The target was the divalent-cation tolerance protein CutA from a Gemmatimonadota bacterium.

Target sequence: MKTDVAIILASYDNEVEATAMVRDLIEDRLIACGNILPAMRSIYCWEGEVEEEEEVLVMLKTTDSMSSSVVSRIVDDHSYDTPEVIKLAVEDGYEPYLTWVRGATMGEIG

Starting minibinder sequence: GELTAEEREKQREKAARWIRLMVKALARYMEKGMSLEEVLELARELVRSYARRQHLREEDMEEVARRLEARVIEAYREFLRNRGGGRRRQ

The two are predicted to dock like this:
């Protein structure tokens, strides 16, 4: 059983771009908030080589109804060709917080 | 090899969206007191990273840089006009 709240994870190679996207999504009421987790080490295989980079992870709180728009905006404006953008279903949570997320993406803010 | 007209248009449109986002980001640094030269240095760094991620030719990277820097300079002029247009005592 799951809620109608979703988390979107996305990766960036700099805090400037990550912060700009989070603010833009909030201003457009597509997300309730975003956590910016700096200094992430990313290790992956690319074209037969193990690569290592320092990245920034963002954790975005939104709803199922907004999630496709959030993913599209991130992909469309991202500096990467194939950005990491992953949706996670929220199974359960503290109901007042979940209620706040719903309101922030449906309110009169603009 | 070379990009088709359609692929080049798509590349340009994506760059335009990214540039709009970066101008908004960089304008906030101006409001926090960063100098124009510091903001332009940051802009150039962002473009180099963008060009690497998008696999841009040197010429295309230079075009993105020119477009972003022009927008940053205009944003800075507007920032200064708003400060200079502040309250007057006389």
């Amino acid at each position: 059983m799951k809620t109608d709240v979703a988390i979107i994870l996305a990766s960036y190679d700099n805090e400037v771009e990550a912060t700009a996207m989070v603010r833009d999504l909030i201003e457009d009421r597509l997300i309730a908030c975003g956590n910016i987790l700096p200094a992430m080490r990313s290790i992956y295989c690319w074209e037969g080589e193990v690569e290592e980079e320092e990245e920034v992870l963002v954790m975005l709180k939104t709803t199922d109804s907004m999630s496709s728009s959030v993913v599209s905006r991130i992909v469309d404006d991202h500096s990467y060709d194939t950005p990491e953008v992953i949706k996670l279903a929220v199974e359960d949570g503290y109901e007042p917080y979940l209620t706040w997320v719903r309101g922030a993406t449906m309110g009169e803010i603009g | 090899g070379e990009l088709t007209a359609e692929e080049r248009e798509k590349q340009r449109e994506k760059a335009a969206r990214w540039i709009r986002l970066m101008v908004k980001a960089l304008a906030r640094y101006m409001e926090k007191g960063m100098s124009l030269e510091e903001v332009l240095e940051l802009a150039r760094e962002l473009v180099r990273s963008y060009a690497r991620r998008q696999h841009l030719r040197e010429e295309d990277m230079e075009e993105v840089a020119r477009r972003l820097e022009a927008r940053v300079i205009e944003a800075y002029r507007e920032f200064l006009r708003n400060r200079g247009g502040g309250r007057r005592r006389q």

All structures and changes in binding described here were predicted computationally, and none was confirmed by measurement.

The first candidate, K24→M, was predicted to be unfavorable for binding relative to the starting design. K24, on the binder's first helix, had formed salt bridges with target D24 and E27, whereas methionine only grazed D24. Elsewhere, binder L21 lost its packing against target M21, and binder L42 lost contact with target V16. Removing a positive charge beside these acidic residues probably accounted for the decline. The starting design remained the incumbent.

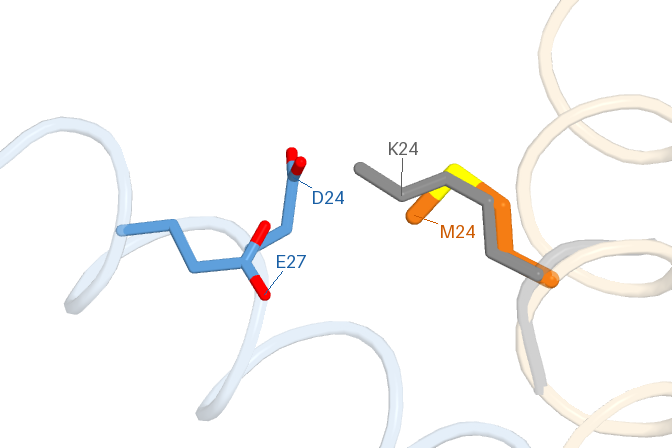
K24→M is shown with target D24 and E27, with the old side chain in gray, the new one in orange and the target's residues in blue. Each close-up shows one of several predicted models, with close polar atoms joined by dashes; the discussion ignores those that don't recur across predictions.

Binding was next evaluated for A25→G, which helped in the prediction. Both alanine and glycine at this first-helix position made only marginal contact with target V16 and A20, and the differences lay in the surrounding residues. Binder M22 and L26 gained packing against target V16, and binder L46 against target N14. Meanwhile, binder L42 lost contact with V16, and the salt bridges from binder K24 to target E27 and from binder R52 to target D13 disappeared. Glycine usually destabilizes a helix, but removing the methyl group may have let the neighboring nonpolar side chains settle around V16. This candidate became the incumbent, and G25 was carried forward.

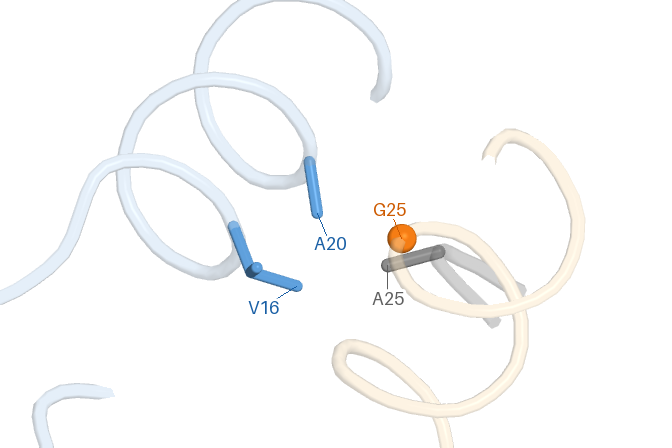
A25→G is shown with target V16 and A20.

In the Y50→T variant, the modelled interaction with the target was greatly weakened. Y50, on the binder's second helix, had packed against S79 in a target loop. Threonine instead formed a hydrogen bond with target D13, while binder S49 lost its hydrogen bond and binder R53 its salt bridge to that same aspartate. New contacts appeared from binder W18 to target E17, binder R53 to the backbone of target E54, and binder Q54 to target Y80, but they did not compensate. A small polar side chain apparently could not fill the space that the aromatic ring had occupied beside S79. The mutation was discarded.

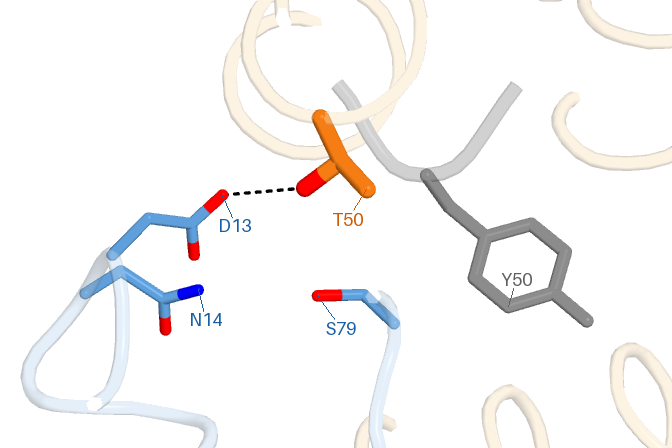
Y50→T is shown with target D13, N14 and S79.

The binder bearing W18→Y was predicted to underperform the incumbent. From the first helix, tryptophan had both donated a hydrogen bond to target E17 and packed against target S79. Tyrosine lost the bond and only brushed S79, although binder K24 regained its salt bridge with target E27. The size of the indole ring and the placement of its NH group seemed to suit this site in a way that the smaller aromatic ring did not. W18 was retained.

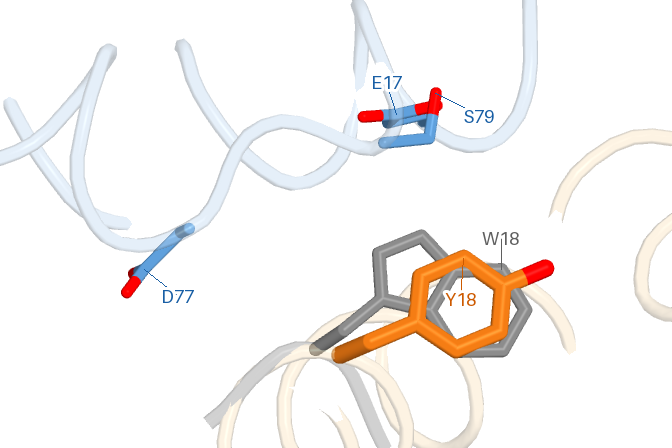
W18→Y is shown with target E17, D77 and S79.

With K32→E, binding to the target held roughly steady in the model. Neither lysine nor glutamate at this first-helix position made a persistent contact with the target, which probably explained why a charge reversal mattered so little. The incumbent was unchanged.

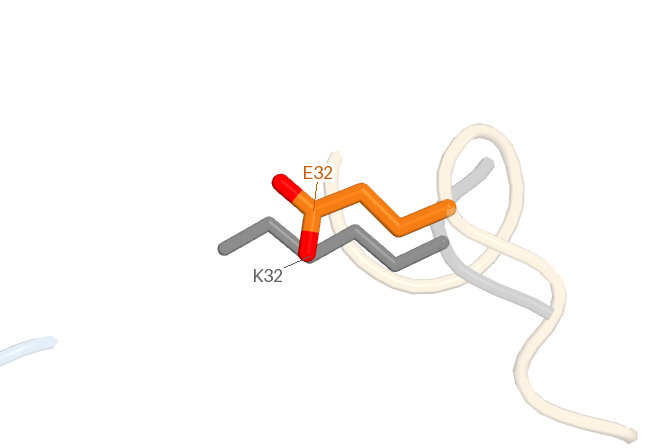
K32→E is shown, with no target residue near enough to be drawn.

In the L21→H variant, the binder's predicted hold on the target was much weaker. Leucine, on the first helix, had packed against A20 and M21 of a target helix. Histidine kept the contact with M21 but lost A20, and it packed against and hydrogen-bonded to target D24 and D77. The hydrogen bond from binder W18 to target E17 was also lost. The added polar contacts appeared to be a poor exchange for leucine's fit on a nonpolar patch, perhaps because burying polar groups requires stripping away their water. The mutation was not kept.

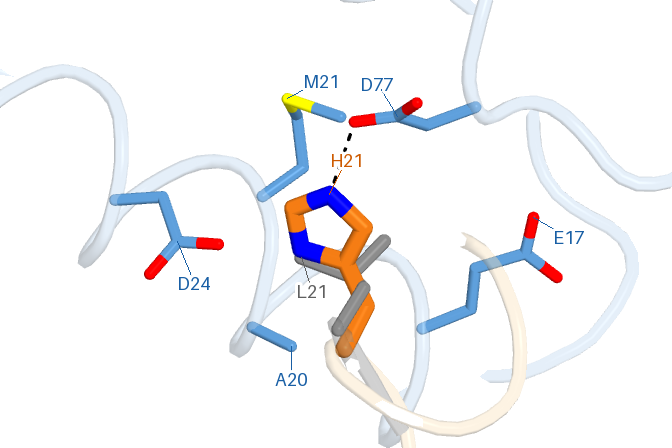
L21→H is shown with target E17, A20, M21, D24 and D77.

For R28→A, the computed effect on binding was unfavorable. R28, on the binder's first helix, had packed against target R23 despite their like charges. Alanine removed that potential repulsion but made no lasting contact with the target, and the return of the salt bridge between binder K24 and target E27 did not make up the difference. The contact provided by the long side chain was probably worth more than the repulsion cost. R28 stayed in place.

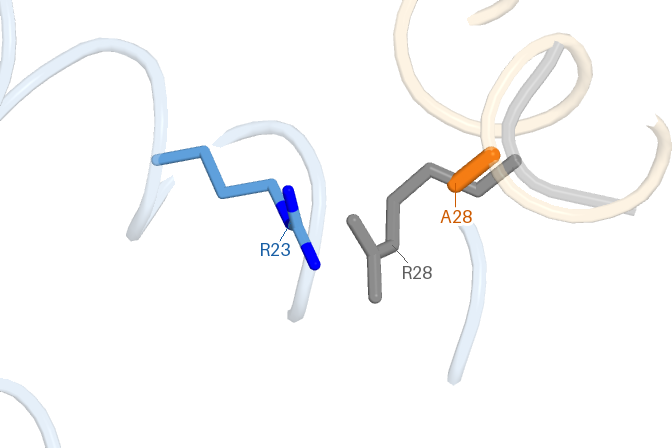
R28→A is shown with target R23.

Evaluation of R67→E indicated that it neither helped nor hurt predicted binding to any clear degree. This position lay on the binder's third helix, and neither side chain engaged the target consistently. The result fitted a location outside the interface, and the mutation was not adopted.

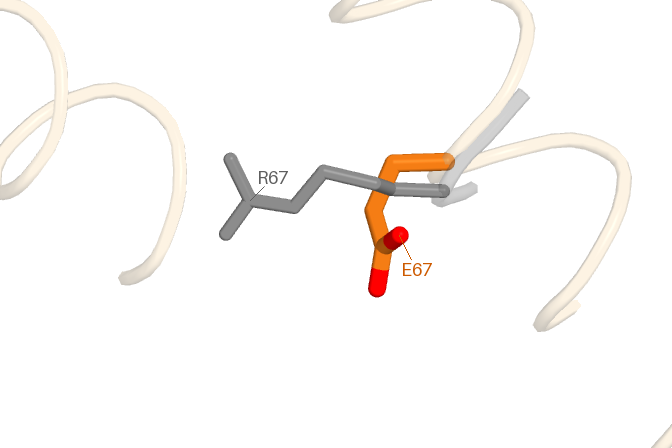
R67→E is shown, with no target residue within drawing range.

In the R17→M variant, the modelled interaction was weakened. Arginine, on the binder's first helix, had packed against target D76, donated a hydrogen bond to its backbone and formed a salt bridge with target D77. Methionine packed against both aspartates but could supply neither the hydrogen bond nor the charge. As at binder position 24, a long nonpolar side chain seemed an inadequate substitute for a basic one facing acidic residues. The incumbent kept R17.

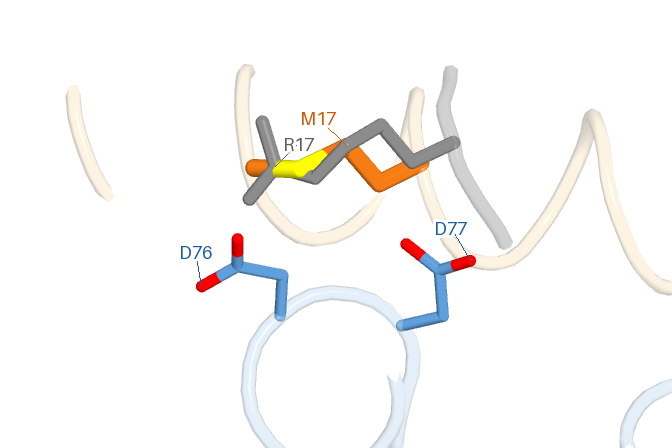
R17→M is shown with target D76 and D77.

The binder bearing R28→E was predicted to perform about as well as the incumbent. Glutamate replaced arginine's like-charge packing against target R23 with a salt bridge, and binder K24 again paired with target E27. The better charge match brought no clear gain, possibly because the new salt bridge merely offset the lost packing. Taken with the alanine result, this suggested that reaching R23 mattered more than the sign of the charge. The incumbent was not replaced.

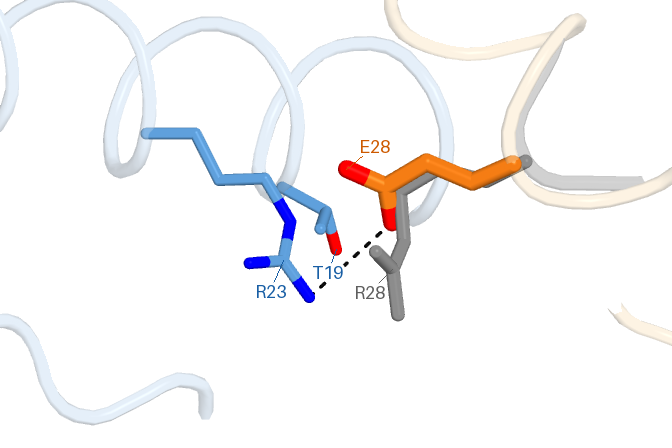
R28→E is shown with target T19 and R23.

When L26→M was tried, binding dropped in the model. Leucine at this first-helix position had packed against target V16 since the introduction of G25, whereas methionine made only slight contact. The salt bridge from binder K24 to target E27 reappeared, again without an overall benefit. Although both side chains are hydrophobic, branched leucine probably fitted the valine better than the slender, flexible methionine did. L26 was retained.

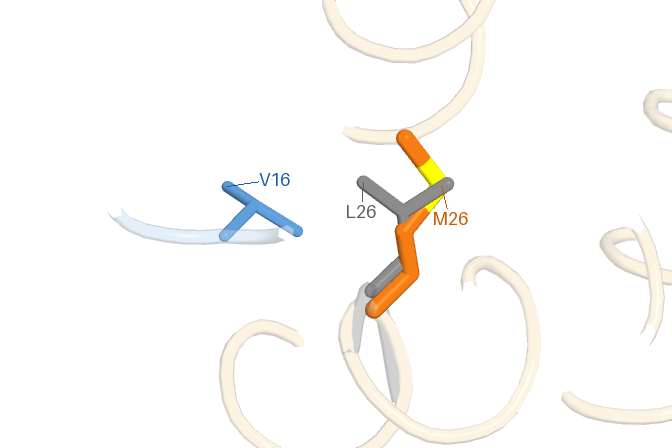
L26→M is shown with target V16.

In the L21→E variant, the binder's computed hold on the target was far weaker. No reliable bound arrangement was obtained, so the contacts of the glutamate could not be assigned. One plausible explanation was that the mutation put a negative charge where leucine had covered target A20 and M21, close to the acidic target residues E17, D24 and D77. The candidate was set aside.

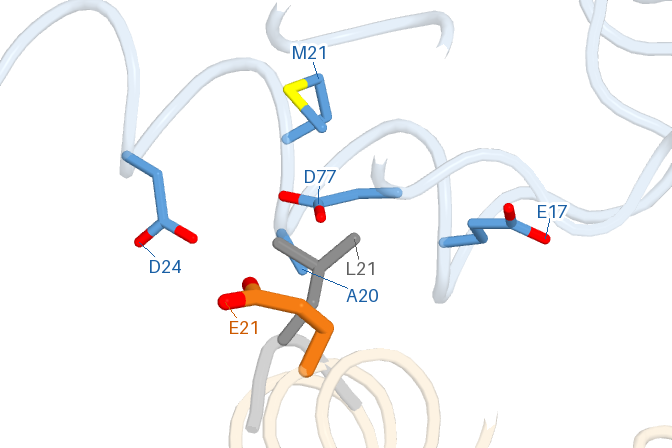
L21→E is shown with target E17, A20, M21, D24 and D77.

The mutation L21→V was predicted to be strongly unfavorable for binding. Valine packed against target D77 in place of target A20 and M21, while binder K24 gained packing against target D24. Nonpolar character alone was therefore insufficient. Valine is shorter than leucine and less suited to a helix, and it probably could not reach the same patch. L21 remained.

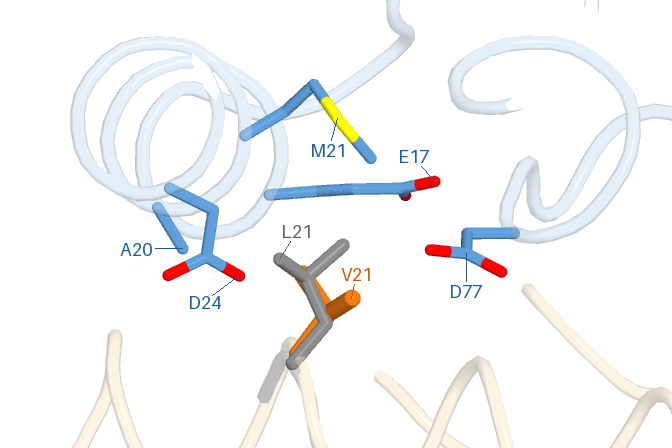
L21→V is shown with target E17, A20, M21, D24 and D77.

Binding was then evaluated for R53→H, which helped according to the model. Arginine, on the binder's second helix, had packed against target D13, S79 and Y80 and formed salt bridges with target D13 and E53. Histidine gave up the salt bridges, hydrogen-bonded to D13 and kept only the packing against Y80. The contacts alone did not explain the gain, although a compact ring may have fitted between these loop residues with less loss of flexibility than arginine. This candidate became the incumbent, carrying both G25 and H53.

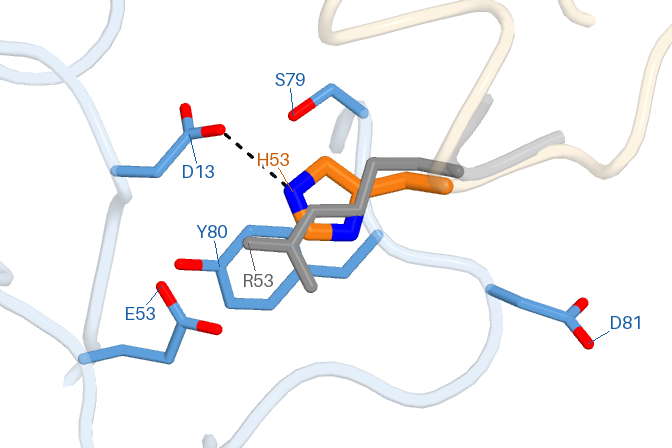
R53→H is shown with target D13, E53, S79, Y80 and D81.

In the V72→L variant, the predicted interaction with the target was essentially preserved. Neither valine nor leucine at this third-helix position maintained contact with the target, so the extra bulk apparently had little bearing on the interface. The incumbent stood.

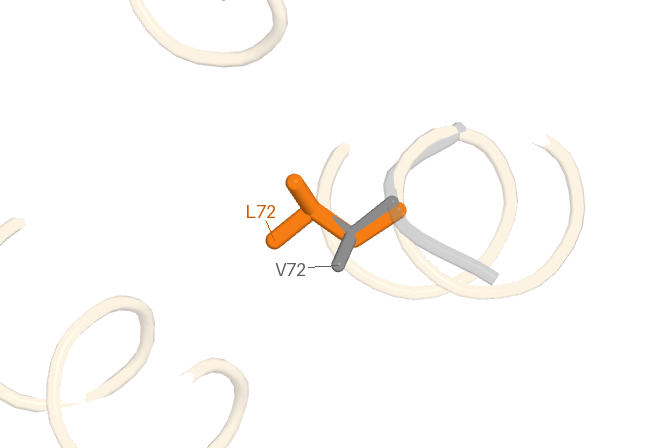
V72→L is shown, with no target residue close enough to appear.

The binder bearing L21→Y was predicted to underperform the incumbent by a wide margin. Tyrosine packed against target A20, M21 and D24, just as leucine did in the incumbent, so its own contacts did not account for the result. However, binder W18 lost its hydrogen bond to target E17, as it had with histidine at position 21. A bulky ring may have disturbed the seating of the first helix. Together with the other substitutions here, this pointed to a need for leucine's size and shape as well as its nonpolar character. The mutation was rejected.

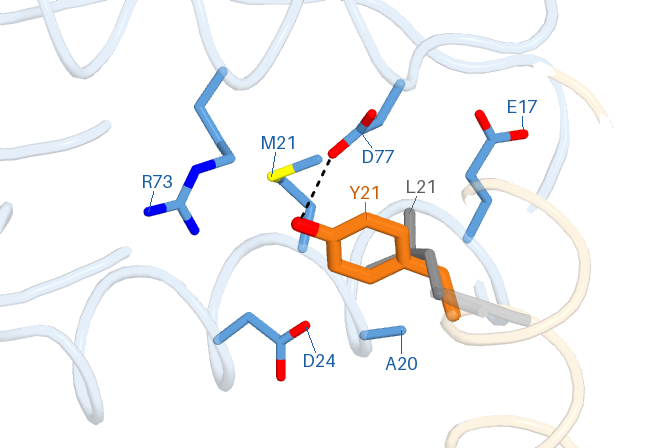
L21→Y is shown with target E17, A20, M21, D24, R73 and D77.

The best design overall was A25→G + R53→H. It was predicted to bind far better than the starting design, and its interface was modelled with confidence.

Final sequence: GELTAEEREKQREKAARWIRLMVKGLARYMEKGMSLEEVLELARELVRSYARHQHLREEDMEEVARRLEARVIEAYREFLRNRGGGRRRQ

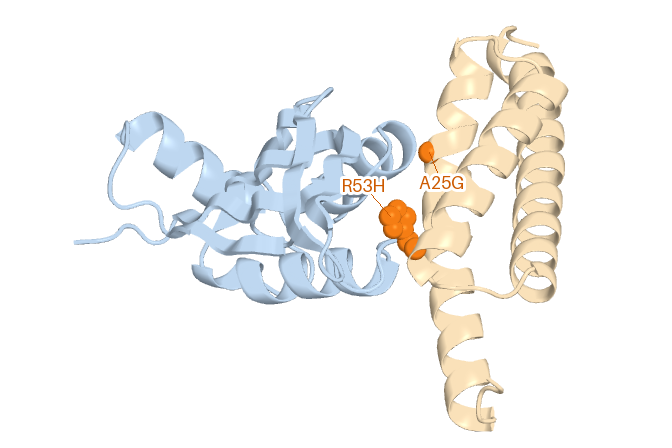
The whole final complex is shown with the target in pale blue, the binder in pale orange and the side chains that differ from the start as orange spheres.

For this target, the predictions favored a close nonpolar fit from the binder's first helix, with leucine at position 21 against target A20 and M21, leucine at 26 against target V16, and glycine rather than alanine at 25. Around that center they favored basic side chains facing acidic ones, with binder R17 at target D76 and D77 and binder K24 at target D24. Binder position 28 was best served by a side chain long enough to reach target R23, of either charge. Ring-bearing residues suited the target's loops: binder W18 and Y50 packed against S79, with W18 also bonding to target E17, and binder H53 engaged D13 and Y80. Binder K14 and Q54 bonded to the target's backbone, and binder M22, Y29 and L46 packed against V16, but none of these was varied.

The predictions argued most strongly against replacing binder L21 with a shorter, aromatic, polar or charged residue, and against shrinking Y50 to threonine. They also disfavored tyrosine at binder position 18, alanine at 28, and methionine at 17, 24 or 26. Mutations at positions 32, 67 and 72, which lacked stable target contacts, offered no clear predicted benefit.